The starting design is a nanobody that, as modelled, sits against a patch of strands and loops on a MarR family transcriptional regulator. Structures and binding outcomes alike are computer predictions here, with nothing measured.

The target sequence: MSLSLREVSQLLCQLKVLDQKITKVFEEQVGLSLTRYELLMILKERQPCLQTEIQEHLKIDSGAVTRHLKILEEKQYVTRQRNPENNREVLVHLTEKAQQELQQCTAKQQTVTEIIPSTFTKDDCRQLKELLTKLDQSITTKEV

The starting nanobody: EVQLVESGGGLVQAGGSLRLSCVASGIDVRKNLIAWYRQPPGNERDWVATILGSIKVYADSVKGRFTVSRDNAKNTLYLQMNSLEPEDTATYYCWDPKRDIWGQGTLVTVSS

Predicted starting complex, target first:
Amino acid sequence: MSLSLREVSQLLCQLKVLDQKITKVFEEQVGLSLTRYELLMILKERQPCLQTEIQEHLKIDSGAVTRHLKILEEKQYVTRQRNPENNREVLVHLTEKAQQELQQCTAKQQTVTEIIPSTFTKDDCRQLKELLTKLDQSITTKEV
Amino acid sequence: EVQLVESGGGLVQAGGSLRLSCVASGIDVRKNLIAWYRQPPGNERDWVATILGSIKVYADSVKGRFTVSRDNAKNTLYLQMNSLEPEDTATYYCWDPKRDIWGQGTLVTVSS
């Protein structure tokens, strides 16, 4: 039995509203947008990275990556160096300032509970992740 | 097939020096981003240094003590480690991030 169009539209509206609520709270509590936080975490785990590798991991367009990196560079969270031997290669590094800021964010347990209250349990979060993954895999198209 | 093979590790006293080698095959070290990482005992891998073309970049913890270089004729990268400290004790790896290929690693032990 499949969902009706009305049931689909209600689900999508719920996801849209929830996304807006959670990312707003995330940014308020963390001090960084969700996307910029994820970008910094990629660098922490894989640094140094080429800008194109960051784009691939974040799955956003190159213009968006450039805008986020400019903001992070202005905040002295990253540095960028263009390879003079291949000008399409831009090497991105995480600064010590950014590493210290990320360490502070991960050490603050109360920041996490302000984003997702403990009434939404760890098991609830796991189940939600499973359902989101299942849905994402079901609707993913082959785009080239 | 791409392979990276590290060598030159060993036991050294604090204040000493070692030079590590990373011999590459299947890729040109001149044209590829290659990084040095290290994994201290019981800890996660930490970035040490990167070479890409003429760019050489170092982690703050090793700046001024470590130097990365390249011998294009031998398709080999070097990591010169000076003024070694016990905190530098780790298994050292070279890494090709584009292909996600790691070497087997070479152990450096710095005694106090």

Residues are numbered sequentially along each chain, rather than by an antibody scheme. The binder's CDR2 covers much of the patch, with T50 on target P48, L52 on N83 and E89, I55 on Q81, N83 and P84, and V57 on H93. From CDR1, L33 rests on target L50 and L91, while W95 in CDR3 lies against target R46. The framework joins in: Y37 hydrogen-bonds to the backbone of target Q47, W47 meets target Q47, P48 and H93, and D60 sits near the like-charged target E96. Each round edits the binder, building on the best version so far, the working design.

What is the verdict on D28T+V57M+D100E: tighter, looser, or the same binding? Looser, the model predicts. Binder V57 had rested on target H93, while D28 in CDR1 and D100 in CDR3 had no lasting contacts. The edited nanobody finds no reliable placement. A long methionine may suit the H93 site poorly, but the three edits cannot be separated.

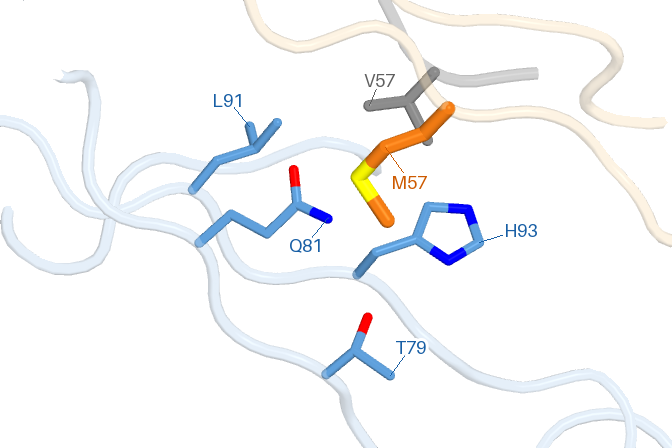
V57M near target Q81, L91 and H93, with the old side chain in gray, the new one in orange and target residues in blue. Here and below, any dashes link polar atoms that lie close in one sampled model; the discussion ignores those that don't recur across predictions.

With I34L+K98R, is predicted binding tightened or loosened? Tightened, by the look of it. In CDR3, binder K98 only grazed target E53, whereas arginine lies against target L50. Position 34 in CDR1 stays out of contact. Binder T50 gains target L91 and a hydrogen bond to H93, and L33 picks up target P48 as W47 loses it. Arginine's broad, flat tip may help seat the binder, though an indirect effect of L34 is possible. Both edits enter the working design.

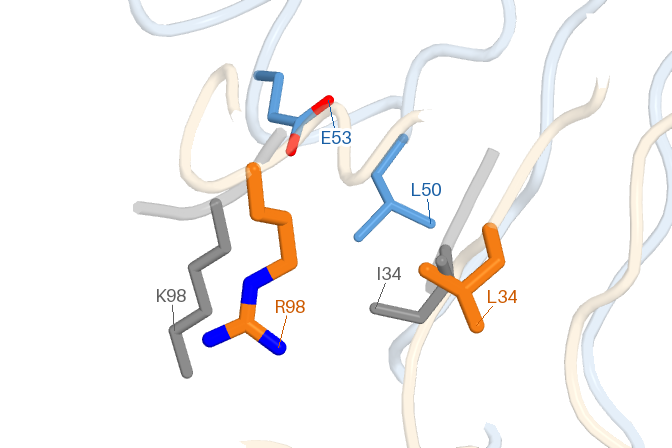
K98R and I34L, shown with target L50 and E53.

Will L33V+S54I+I55V let the binder engage the target more strongly? No, about as strongly in the prediction. The shorter V33 keeps target L91 but loses P48, and V55 keeps target Q81 but loses N83 and P84. Binder I54 now leans on P84, which serine only brushed, and V57 gains Q81. These gains may offset the losses, and the working design stays put.

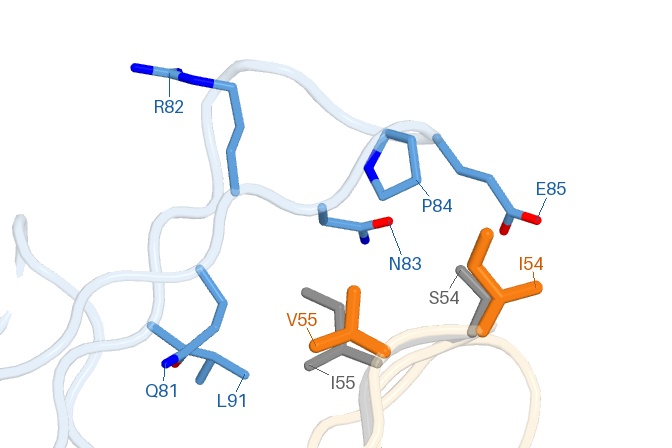
I55V and S54I beside target Q81, N83, P84 and E85.

Tighter, looser or the same for T50V+L52Y+G53S? Much looser, by the model's estimate. Binder Y52 trades target N83 for L50 and a hydrogen bond to E89, and S53 adds hydrogen bonds to target N83 and E85. But V50, shaped like threonine without the hydroxyl, loses target H93 and L91, keeping only P48. Binder L33 also comes off P48 and L91. The new bonds at the edge seem a poor exchange for that central fit, and the edits are dropped.

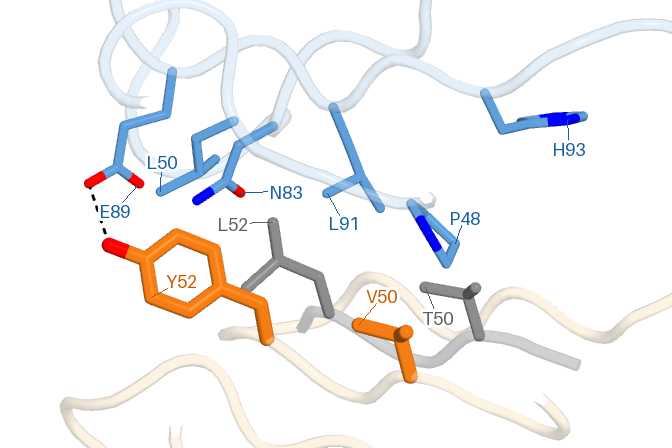
L52Y and T50V among target P48, L50, E89 and H93.

Does S54R+I55V+V57I tighten or loosen the modelled binding? Seemingly neither. Binder R54 forms a salt bridge with target E85, V55 swaps its old partners for target L91, and I57 adds target Q81 to H93. An exposed salt bridge competes with water, which may explain why it brings no net gain. The working design is unchanged.

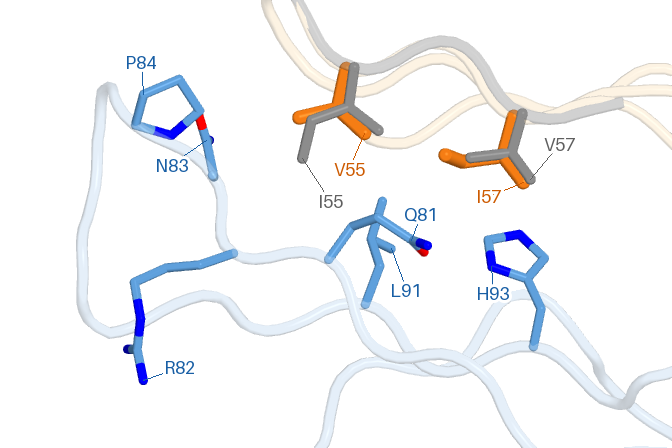
I55V and V57I against target Q81, L91 and H93.

Will S54K+D100E strengthen the binder's hold? No, it is expected to be about as strong. Binder K54 pairs with target E85 and E100 with target R46, turning glancing contacts into salt bridges. Binder W95 also gains a hydrogen bond to the R46 backbone. Again, matching charges fails to move the result, and neither edit is kept.

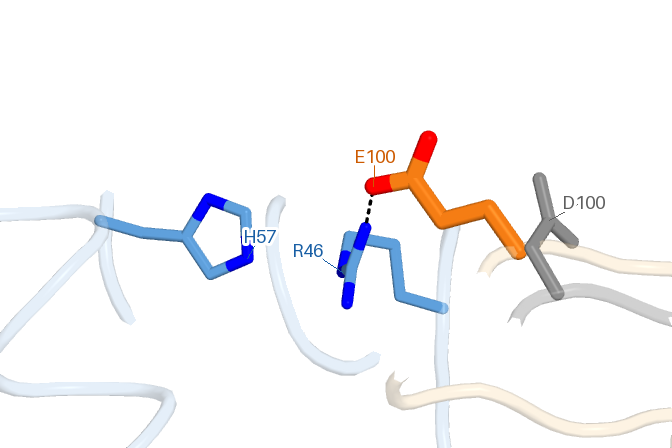
D100E near target R46 and H57.

What is the call on N32S+L52I+K56L: tighter, looser or the same? Tighter, as computed. Binder positions 32 and 56 have no stable target contact before or after, and I52 sits on target N83 just as leucine did. Binder V57 gains target Q81, while L33 loses target P48 and T50 loses target L91. These contacts do not explain the gain, though a change in loop shape might. All three edits join the working design.

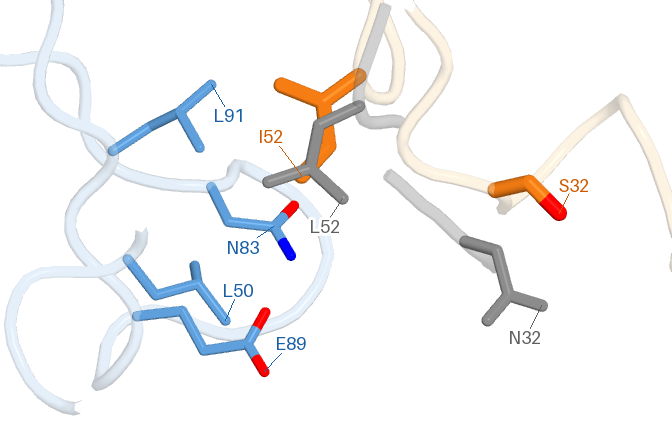
L52I and N32S, shown with target N83, E89 and L91.

With V57I+R98F, is the predicted grip tightened or loosened? Loosened, and sharply. In the working design, binder R98 now forms a salt bridge with target E89, which phenylalanine cannot make, and V57 lies on target Q81 and H93. After the edits, the model cannot place the binder with confidence. V57I was tolerated in round five, so losing the arginine is the likelier cause.

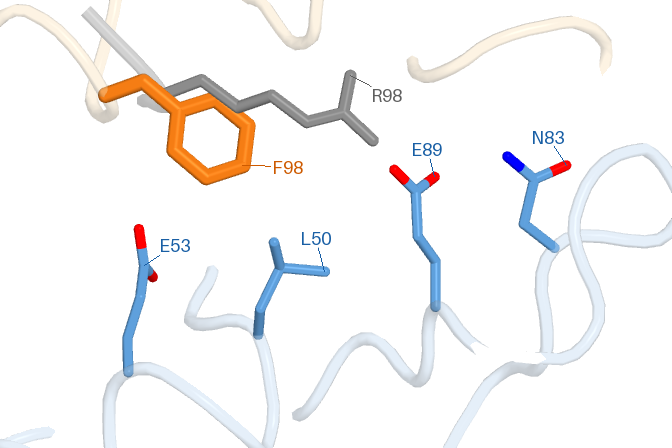
R98F near target L50, E53 and E89.

Will T50A+V57G+R98H make the binder engage more strongly? No, far less strongly, the model says, and no dependable pose emerges. Binder A50 lacks the hydroxyl that bonded to target H93, G57 has no side chain to lay on Q81 and H93, and H98 is shorter than arginine and mostly uncharged, a weak partner for target E89. Any of these losses could matter.

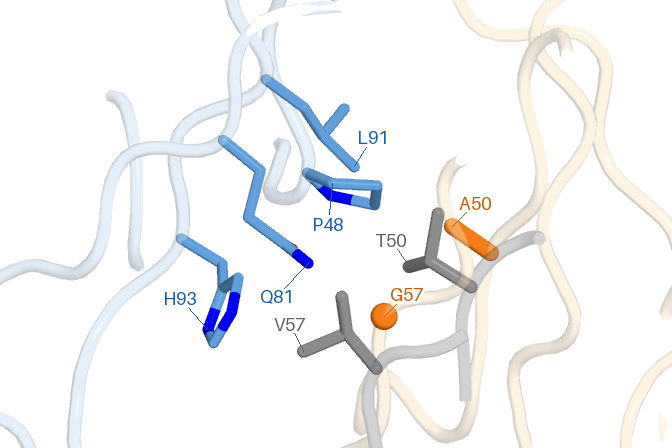
T50A and V57G facing target P48, Q81 and H93.

Is the verdict on G53N+W95Y+D100Y tighter, looser or the same? Looser, in the prediction. Binder N53 hydrogen-bonds to target N83 and touches E85, where glycine only skimmed P84, and Y100 gains a hydrogen bond to target R46. Meanwhile Y95 gives up tryptophan's hold on target R46 and P48. That loss could matter, or CDR2 may need glycine's flexibility at 53. The working design stands.

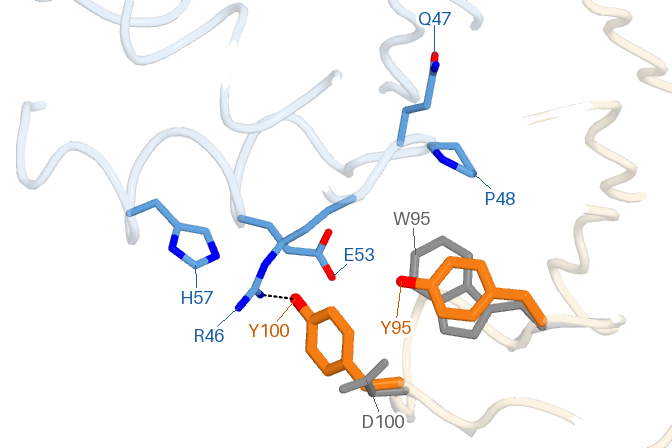
W95Y and D100Y around target R46, Q47 and P48.

With L33I+I52V+V57L, does computed binding tighten or loosen? Neither, it seems. Binder I33 keeps target L91, L57 keeps target Q81 and H93, and V52 adds target P84 and L91 to N83, although I55 loses Q81. These sites appear to accept modest swaps among branched, greasy side chains. Nothing is carried forward.

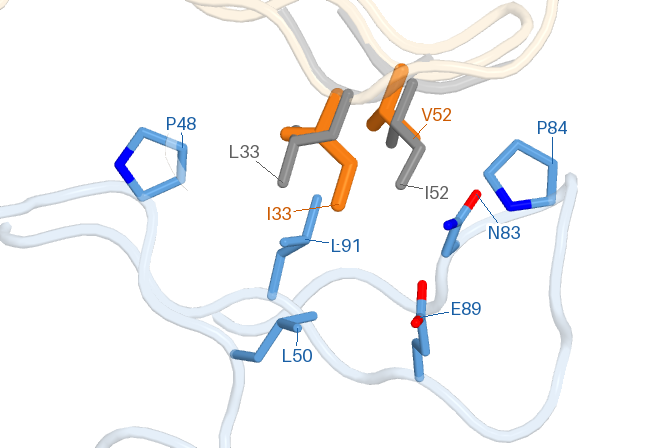
I52V and L33I near target N83, P84 and L91.

Will L33F+T50I give stronger engagement? No, much weaker engagement is predicted, with no settled position on the target. Binder L33 had fitted against target L91, and T50 against target P48 and H93. Phenylalanine may crowd the first site, while isoleucine adds bulk at the second and cannot hydrogen-bond to H93. Either could be responsible.

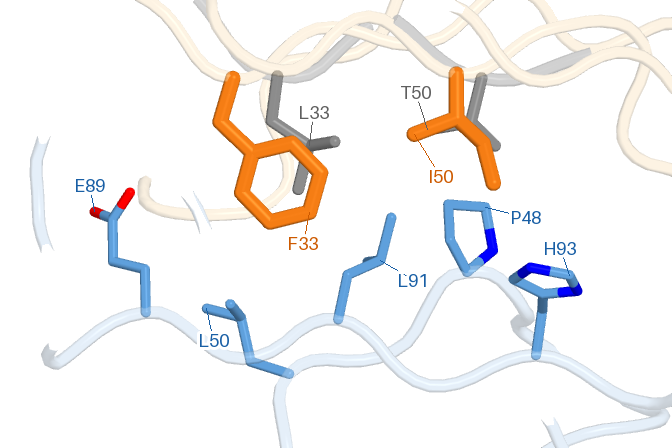
T50I and L33F beside target P48, L91 and H93.

Tighter, looser or the same with L33S+G53E? Looser, as modelled. Binder S33 leaves target L91 for hydrogen bonds to N83 and E85, and the new glutamate at 53 rests on target P84. CDR2 shifts its contacts too, with I52 leaving target N83 for Q81 and P84, and V57 losing Q81. Uncovering the greasy L91 may be costly, as may replacing the glycine. Neither edit stays.

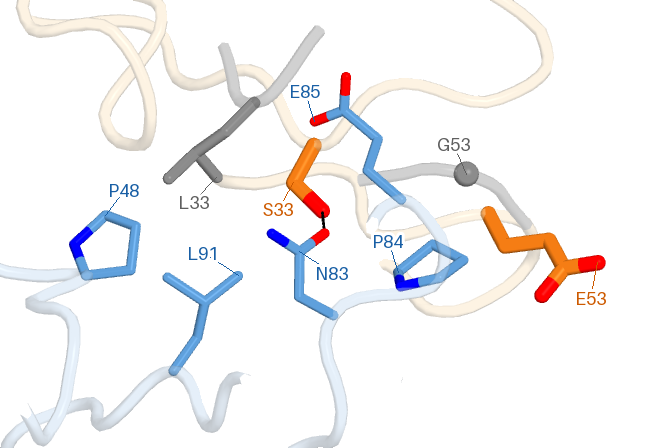
L33S and G53E near target N83, P84, E85 and L91.

Does L33I+W95Y+D100H leave predicted binding tightened or loosened? Tightened, it appears. Binder I33 holds target L91, I52 gains target Q81, and Y95 again only grazes target R46 and Q47. Binder H100 lies against R46, which aspartate hardly reached, and hydrogen-bonds to target E53. Since L33I appeared in a neutral round and W95Y in a losing one, histidine is a plausible contributor, though it is never tested alone. The working design takes all three.

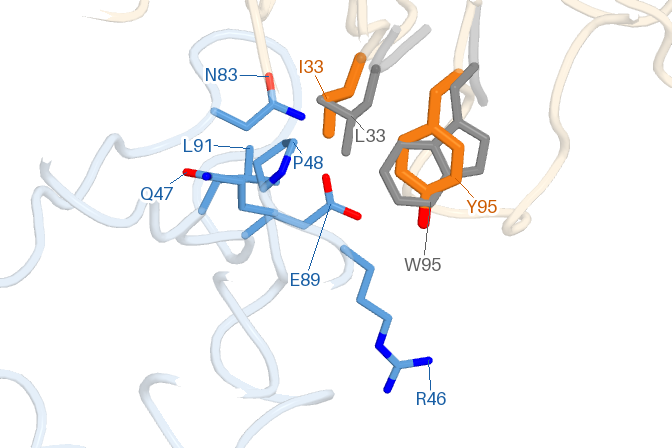
L33I and W95Y, shown with target R46, Q47 and L91.

Will K31Y+P97L+R98Q let the binder engage more strongly? No, far less strongly by the model's reckoning, and the placement becomes uncertain. Binder K31 only brushed target E85, but P97 sat on target P48 and R98 paired with target E89. Leucine gives up proline's rigidity in CDR3 and glutamine removes the charge, so both are suspects. The edits are discarded.

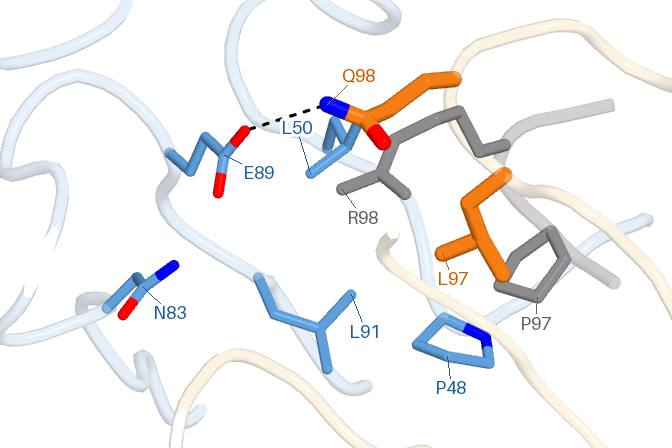
P97L and R98Q near target P48, L50 and E89.

The best design overall comes from round fourteen and carries N32S+L33I+I34L+L52I+K56L+W95Y+K98R+D100H. It is predicted to bind far better than the start, with a confidently modelled interface.

The final sequence: EVQLVESGGGLVQAGGSLRLSCVASGIDVRKSILAWYRQPPGNERDWVATIIGSILVYADSVKGRFTVSRDNAKNTLYLQMNSLEPEDTATYYCYDPRRHIWGQGTLVTVSS

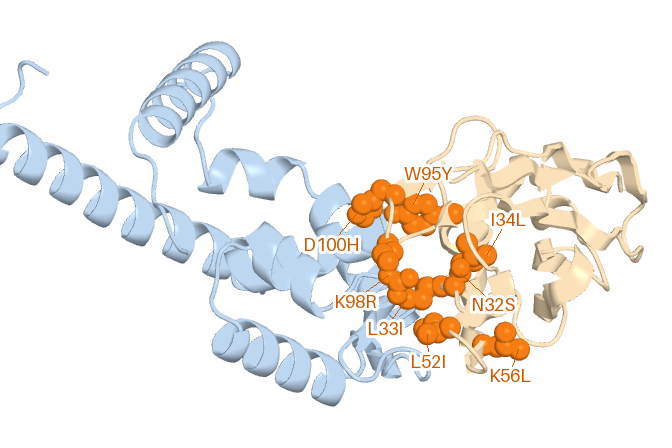
The whole final complex, with the target in pale blue, the binder in pale orange and side chains that differ from the start as orange spheres.

So what does this target want from a binder? With the caution that edits always came in groups, the predictions favor threonine at binder position 50, resting on target P48 and hydrogen-bonding to H93, and arginine at 98, paired with target E89. Every round that replaced either fared far worse. Around them, they favor branched aliphatic side chains at binder 33, 52, 55 and 57, covering target L91, Q81, N83, P84 and H93.

Histidine at binder 100 appears to suit target R46 and E53, and P97 sits on target P48. The framework completes the modelled interface, with Y37 and W47 at target Q47 and binder E44 forming a salt bridge with target K44.

The predictions argue against aromatic bulk at binder 33 or 52, serine at 33, and replacing the glycine at 53. Extra salt bridges to target E85 or R46 bring no clear benefit. New polar contacts at the rim seem worth less than keeping the snug fit over the target's strands.